# Substitutions in a nanobody modelled against a bacterial regulatory protein

The target is a bacterial regulatory protein, or one domain of it: MMISIGYRNYLLAERIVAIVSPETRPTRNLIAGAKERGMLVDATMGKKTKSVIVTNSNHVVLSANSADTIVHRIEMSGEKIRVDEEN

Starting nanobody, numbered sequentially along the chain: QVQLVETGGGLVQAGGSLRLSCAASGNISSIKAMGWFRQAPGKQRELVAAIVGGILLYYADSVKGRFTISRDNTKGSVYLQMNSLKPEDTAVYYCAASRSPYNPGEYDYWGRGTQVTVSS

Co-folded model of the target and the binder:
């Protein structure tokens, strides 16, 4: 099942481990570690990062959509209710 | 240096399907994103679908739900399954590859293209 993370970028919901705020020191360390490993994927299209997505392949994905928006999309996918997209 | 070769194009009736394949050779371990672009006569080239970082999927709005991009994990080959084809899908389809996991639409390597023609 594909979940939108903005700008026509999608992740398979089963690959998402965690969605966290970009604004904390632990999250900044997570991003830096992923970048050093070559496993950082930037899906913001140059816009401000609003969420950081940890995946089960150790990739870290940056999104311009908020964590709440993405979580809402995941929750609503089981009810087949269309959700508004922020981008 | 990477070379990309597209196959699977051709003529198909509207509502039909085609599967495009892209074989990559050379330094394929350097490739972080692969995608399909298309260009119809007189139109700008547009990104149709891509896989970025082996995990992030992109689809243009015009093809979402009809086209599926996939990748062979062992060979770096990429495929485009095109279903429910429309005359508007008629174009030359190009495989492209990028050495960067960031997807701003910039790709380093390009195939020569394969023609897809959808008749009504």
């Amino acid at each position: 099942m594909m979940i939108s993370i903005g700008y026509r970028n999608y992740l398979l919901a089963e690959r998402i481990v965690a969605i966290v705020s970009p604004e904390t020191r632990p999250t900044r360390n997570l991003i830096a570690g992923a970048k050093e490993r070559g496993m950082l994927v930037d899906a913001t299209m140059g816009k401000k990062t609003k969420s950081v997505i940890v995946t089960n392949s150790n990739h870290v994905v940056l999104s311009a959509n908020s964590a709440d928006t993405i979580v809402h999309r995941i929750e609503m996918s089981g009810e087949k209710i269309r959700v508004d997209e922020e981008n | 240096q990477v070379q990309l070769v597209e196959t699977g194009g051709g003529l198909v009736q509207a509502g039909g399907s085609l599967r495009l394949s892209c074989a990559a050779s050379g330094n394929i371990s350097s490739i972080k994103a692969m995608g399909w672009f298309r260009q119809a006569p007189g139109k700008q080239r547009e990104l149709v679908a891509a896989i970025v970082g082996g995990i992030l999927l992109y689809y243009a709005d015009s093809v979402k739900g009809r086209f599926t991009i996939s990748r062979d994990n062992t060979k770096g080959s990429v495929y485009l399954q095109m279903n429910s084809l429309k005359p508007e899908d008629t174009a030359v389809y190009y495989c492209a590859a990028s050495r960067s996991p960031y997807n701003p639409g910039e790709y380093d390597y390009w195939g020569r293209g394969t023609q897809v023609t959808v008749s009504s």

All structures and effects on binding are computational judgments of a predicted interface, not measurements.

## The CDR3 and CDR2 loops

The first design has isoleucine in place of Pro104, a CDR3 residue with no steady target contact. There is reason to expect that this weakens binding. Ile104 only grazes the target's Asn9 and Met45, while the binder's Ile55 loses its packing on target Leu11, so the cost may arise elsewhere in the interface. The starting design remains the reference, the best so far, on which each new design is built.

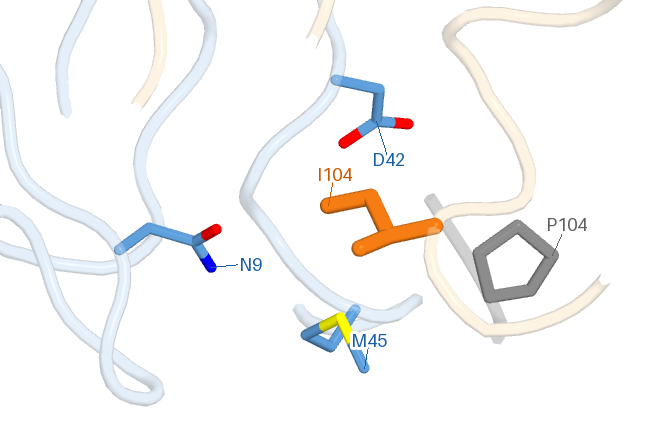
Isoleucine in place of Pro104 near target Asn9, Asp42 and Met45, with the old side chain gray, the new one orange and target residues blue. Throughout, dashed lines are the polar contacts of just the one model drawn; the description keeps to bonds found in a majority of the models.

The next design puts proline in place of Tyr58 and histidine in place of Tyr59, both in CDR2. Tyr58 rests on the target's Arg8, and Tyr59 lies against target Met2 and Tyr10 while hydrogen bonding to Arg8, backbone to backbone. One would expect this variant to bind far more weakly than the reference. No reliable complex emerges. Proline may distort the paired backbone, and histidine offers less packing surface.

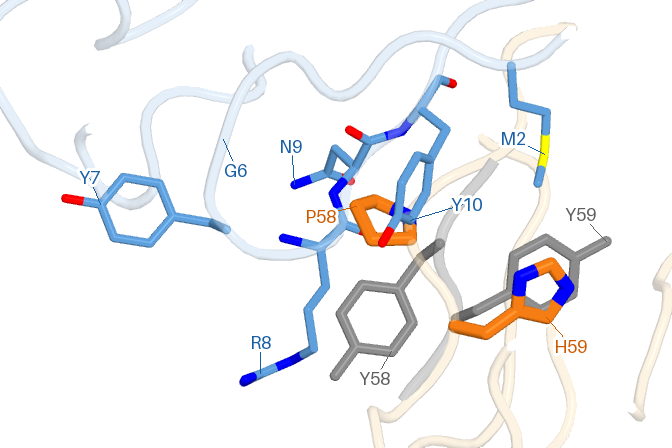
Proline in place of Tyr58 and histidine in place of Tyr59, with target Met2, Arg8 and Tyr10.

Another design combines valine in place of Gly53 (CDR2) with arginine in place of Asn103 (CDR3). The glycine backbone hydrogen bonds to target His59, and the asparagine brushes target Asn9, Asp42 and Met45. Set against the reference, this variant is a stronger predicted binder and becomes the new reference. Val53 trades the hydrogen bond for packing on His59, whereas Arg103 has no steady contact. The binder's Tyr102 gains a hydrogen bond to target Asn9, and its Leu56 leaves target Val41. Nonpolar contact with the histidine ring may help, but neither substitution is tested alone.

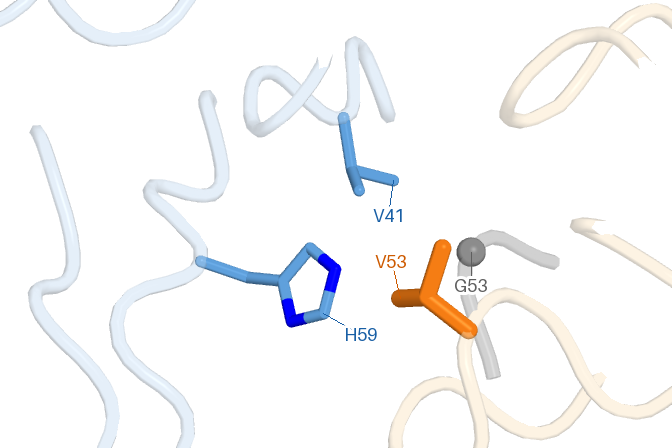
Valine in place of Gly53, with target Val41 and His59.

Phenylalanine next appears in place of both Ile55 and Tyr102. Ile55, in CDR2, sits against the target's Arg15, Thr55 and His59, while Tyr102 bonds to target Asn9 and leans on Met45. Our model suggests that the pair severely hinders recognition. The binding mode is left uncertain. A ring may be too bulky at position 55, and Phe102 lacks the tyrosine hydroxyl.

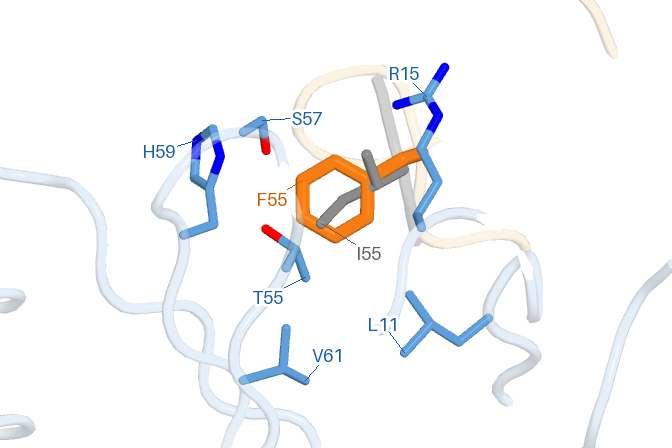
Phenylalanine in place of Ile55, with target Leu11, Arg15, Thr55 and His59.

## CDR2 along the target's N-terminal strands

Serine in place of Leu56 is paired with arginine in place of Tyr59. Leu56 nestles against the target's Ile5, Asn9 and Leu11, and Tyr59 covers target Met2 and Tyr10. There is reason to expect much weaker binding. The variant has no dependable placement, plausibly because both substitutions put polar groups against largely nonpolar surface.

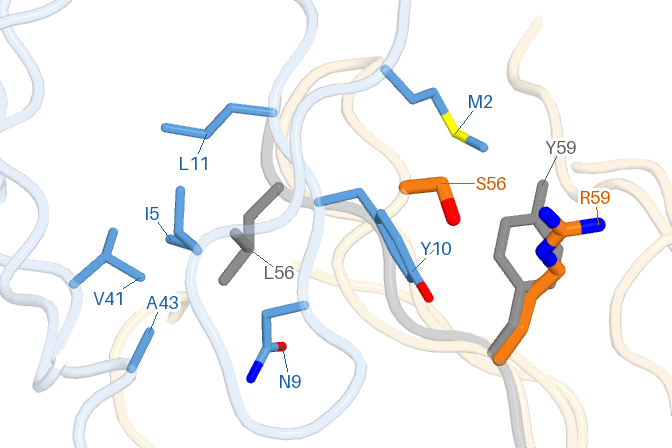
Serine in place of Leu56 and arginine in place of Tyr59, with target Met2, Ile5, Tyr10 and Leu11.

The following design has leucine in place of Gly54, which skims target Arg15, and arginine in place of Leu56, beside target Ile5 and Leu11. One would expect it to bind far less tightly than the reference. Its pose is unresolved. Burying a charge at position 56 is a likely cost, and the effect of Leu54 cannot be separated from it.

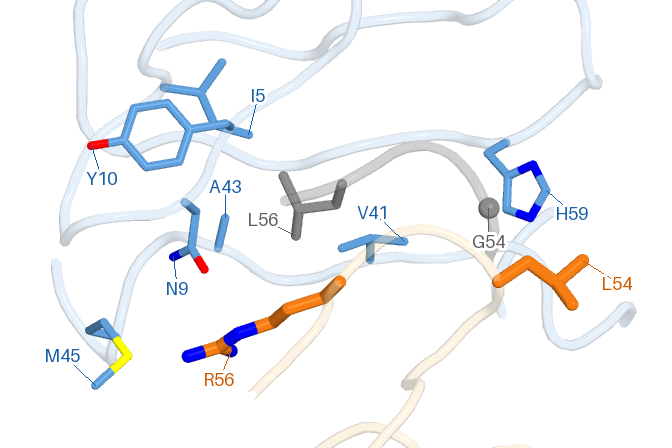
Leucine in place of Gly54 and arginine in place of Leu56, with target Ile5, Asn9 and His59.

Glutamate in place of Leu56, at the same patch, comes with isoleucine in place of Leu57. Leu57 touches the target's Met2 and pairs its backbone with that of target Tyr10. Against the reference, this variant is a much weaker predicted binder, with no trustworthy complex. A negative charge probably suits the nonpolar patch no better than a positive one, though Ile57 may contribute.

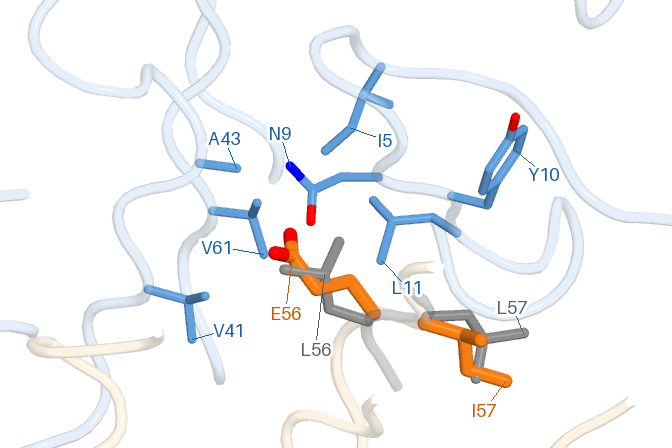
Glutamate in place of Leu56 and isoleucine in place of Leu57, with target Ile5, Tyr10 and Leu11.

Isoleucine in place of Leu57 recurs alongside leucine in place of Tyr102, altering the residues that meet target Met2 and Tyr10, and Asn9 and Met45, respectively. Our model suggests that this greatly hinders recognition, and it cannot place the binder with confidence. Leu102 has no side-chain polar group to offer, and isoleucine branches closer to the paired backbone; either could matter.

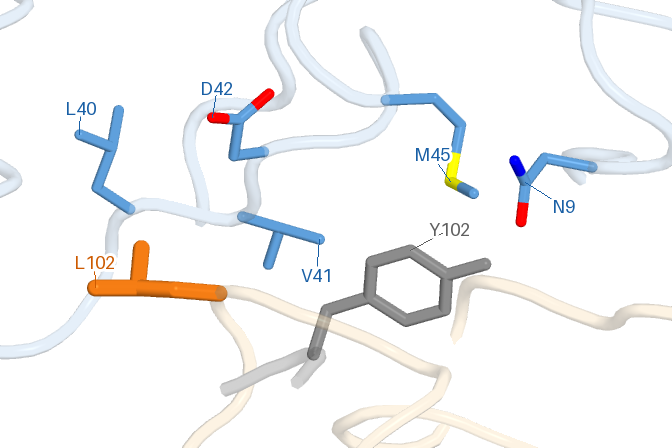
Leucine in place of Tyr102, with target Asn9, Asp42 and Met45.

Glutamate in place of Leu57, the residue resting on target Met2, is then tested alone. There is reason to expect that it makes binding far weaker. No convincing pose remains. Glutamate could still form the backbone bond to target Tyr10, so the likelier problem is a carboxylate where nonpolar packing is needed.

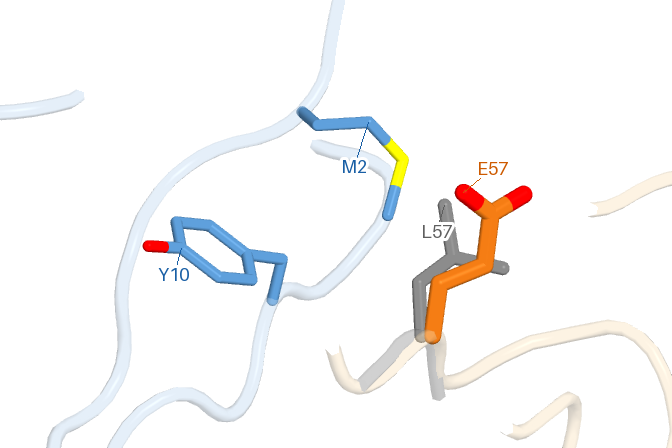
Glutamate in place of Leu57, with target Met2 and Tyr10.

Glycine in place of Leu56 removes the side chain that meets target Ile5, Asn9 and Leu11. One would expect this variant to bind much more weakly than the reference. The complex is poorly defined, which suggests that the leucine is an anchor, although added backbone flexibility may also count.

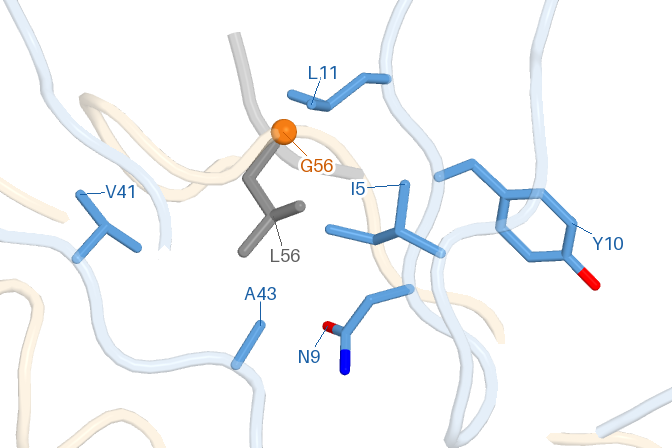
Glycine in place of Leu56, with target Ile5, Asn9 and Leu11.

Lysine in place of Ile55 changes the residue lying against target Arg15, Thr55 and His59. Set against the reference, the variant is a far weaker predicted binder and has no settled pose. Lysine probably loses the compact fit of isoleucine while bringing a positive charge near Arg15.

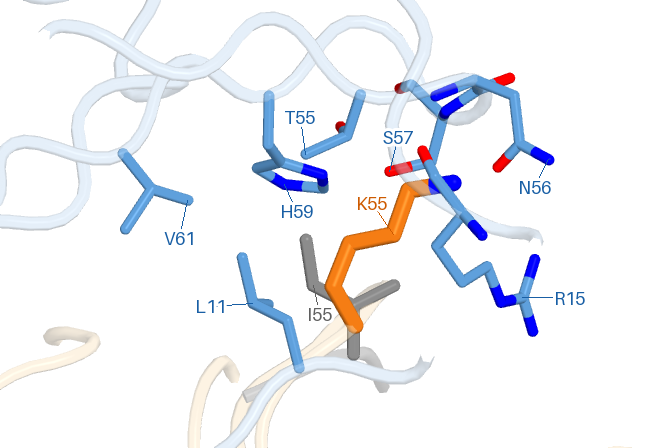
Lysine in place of Ile55, with target Leu11, Arg15, Thr55 and His59.

Isoleucine in place of Leu56 puts an isomer against target Ile5, Asn9 and Leu11. Our model suggests that this sharply hinders recognition, leaving no reliable complex. Since size and hydrophobicity are preserved, the site appears to select for the shape of leucine.

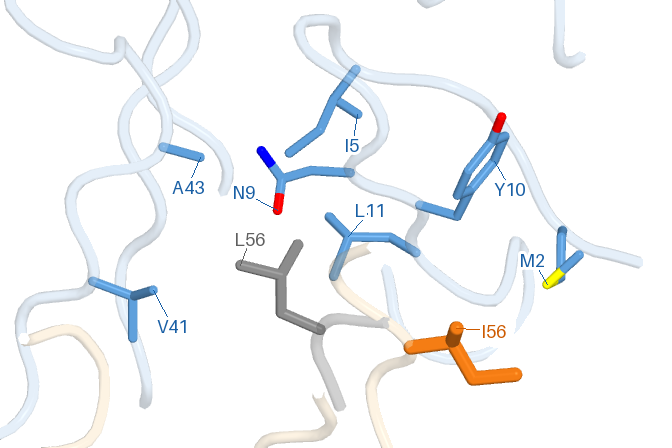
Isoleucine in place of Leu56, with target Ile5, Asn9 and Leu11.

The next design has phenylalanine in place of Leu57 and glutamate in place of Tyr58, which lie on target Met2 and Arg8, respectively. There is reason to expect far weaker binding. The pose is indeterminate, despite the chance of a charge pair with Arg8. Crowding at position 57 or loss of the tyrosine ring could be responsible.

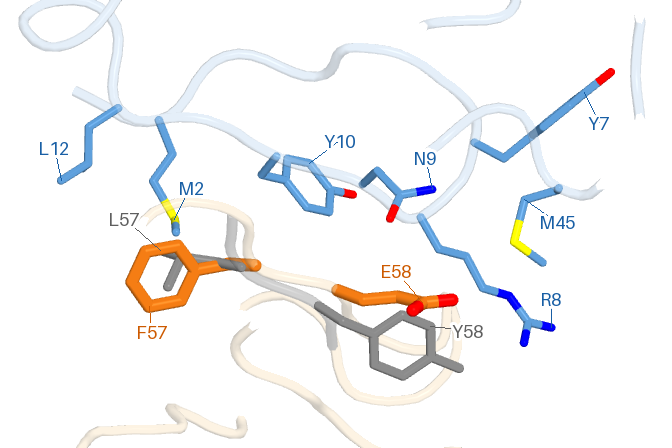
Phenylalanine in place of Leu57 and glutamate in place of Tyr58, with target Met2, Arg8 and Tyr10.

Histidine in place of Leu56 and asparagine in place of Leu57 alter the neighbors that cover target Ile5, Leu11 and Met2. One would expect this variant to bind much less tightly than the reference. No credible complex forms, consistent with both positions needing nonpolar side chains of a particular shape.

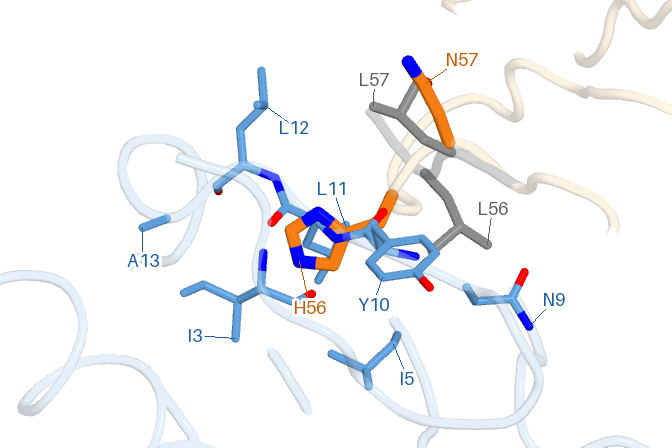
Histidine in place of Leu56 and asparagine in place of Leu57, with target Ile5, Tyr10 and Leu11.

## CDR2 near Arg15 and CDR3 near Asp42 of the target

Aspartate in place of Gly54 is combined with glutamate in place of Tyr102. The glycine only grazes target Arg15, and the tyrosine contacts target Asn9 and Met45. Set against the reference, this variant is a stronger predicted binder and takes over as the reference. Asp54 makes a backbone hydrogen bond to Arg15, while Glu102 forms a salt bridge with target Lys35 and packs on Lys35 and Leu40. The binder's Val52 and Leu56 gain contact with target Val41, and Leu56 also with Ala43. Acidic residues plausibly complement these basic, helical parts of the target, though their separate contributions are unknown.

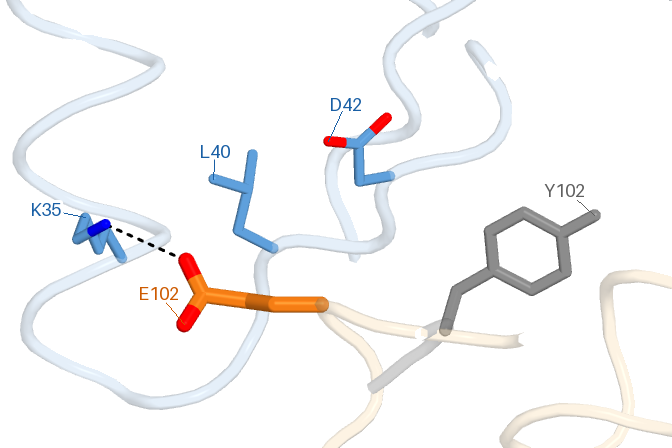
Glutamate in place of Tyr102, with target Lys35, Leu40 and Asp42.

The next design carries asparagine in place of Leu57, still on target Met2 and Tyr10, and isoleucine in place of Pro101, a CDR3 residue that brushes target Gly38 and Leu40 through Asp42. Our model suggests that the pair strongly hinders recognition and gives no assured pose. Asn57 presumably sacrifices nonpolar packing, and losing the proline may loosen CDR3.

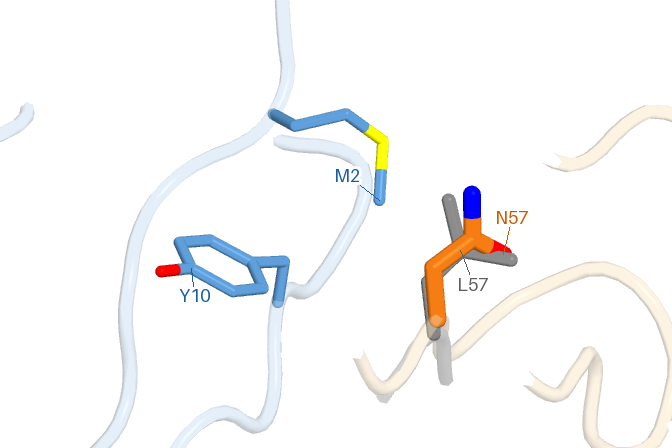
Asparagine in place of Leu57, with target Met2 and Tyr10.

Leucine in place of Ile55 is paired with phenylalanine in place of Leu56. Ile55 now contacts target Leu11, Arg15, Thr55 and His59, and Leu56 spans target Ile5, Asn9, Leu11, Val41 and Ala43. There is reason to expect much weaker binding. The complex is uncertain although both residues stay hydrophobic, again pointing to a requirement for shape.

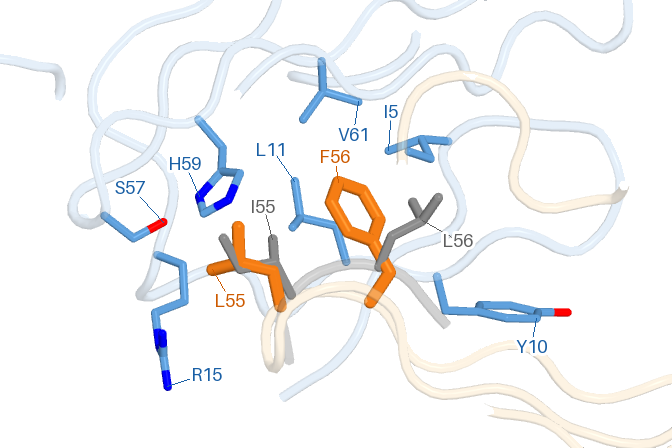
Leucine in place of Ile55 and phenylalanine in place of Leu56, with target Ile5, Leu11, Arg15 and His59.

Isoleucine in place of Pro104 is tested on the current reference, where the proline rests on target Asp42. One would expect this variant to bind far more tightly, and it becomes the reference. Ile104 packs on target Met45, and the Glu102 backbone gains hydrogen bonds to the backbones of target Leu40 and Asp42, although Leu56 gives up target Ile5, Val41 and Ala43. Removing the proline may let CDR3 align with this target strand. The same substitution is unfavorable in the starting design, so its benefit evidently depends on the intervening changes, perhaps Glu102.

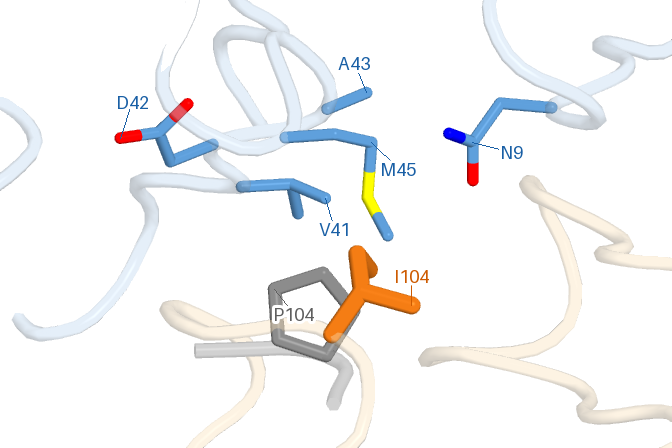
Isoleucine in place of Pro104, with target Val41, Asp42 and Met45.

Threonine in place of Ile55 comes with phenylalanine in place of Leu56. Ile55 retains its contacts around target Arg15 and His59, and Leu56 lies on target Asn9 and Leu11. Against the reference, this variant is a far weaker predicted binder, without a reliable pose. Threonine keeps the branching but loses nonpolar surface, and phenylalanine may not fit.

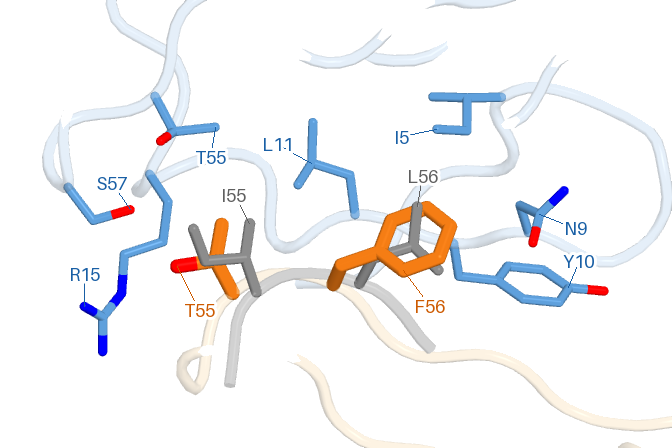
Threonine in place of Ile55 and phenylalanine in place of Leu56, with target Asn9, Leu11 and Arg15.

## The interface as a whole

The best design carries Val53, Asp54, Glu102, Arg103 and Ile104. Its interface is modelled with confidence, and it is predicted to bind far better than the starting nanobody.

Its sequence is: QVQLVETGGGLVQAGGSLRLSCAASGNISSIKAMGWFRQAPGKQRELVAAIVVDILLYYADSVKGRFTISRDNTKGSVYLQMNSLKPEDTAVYYCAASRSPERIGEYDYWGRGTQVTVSS

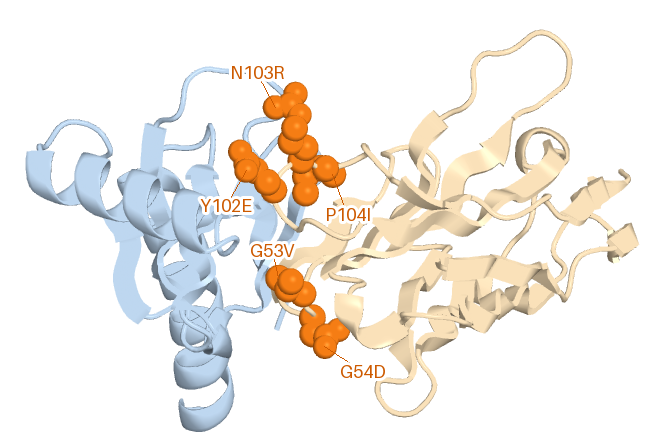
The final complex, with the target pale blue, the binder pale orange and side chains that differ from the start as orange spheres.

The predictions favor a CDR2 that pairs its backbone with the target's Arg8 and Tyr10 and keeps its original packing residues. These are Ile55 against target Leu11, Arg15, Thr55 and His59; Leu56 against Asn9 and Leu11; Leu57 against Met2; Tyr58 against Arg8; and Tyr59 against Met2 and Tyr10. Every design that alters this stretch is predicted to bind far more weakly, though the evidence for the tyrosines comes only from paired substitutions. In the framework, the untested Asp61 forms a salt bridge with target Arg8, and Lys64 packs on target Tyr10.

Around this core, the predictions favor a small nonpolar residue at binder position 53 against target His59, and acidic residues at 54 and 102 near target Arg15 and Lys35, all supported only in combination. With those present, they favor isoleucine at 104 against target Met45, with CDR3 paired to the backbone of target Leu40 and Asp42. They disfavor charge at binder positions 55 to 57, and loss of the side chain or even a change of branching at position 56.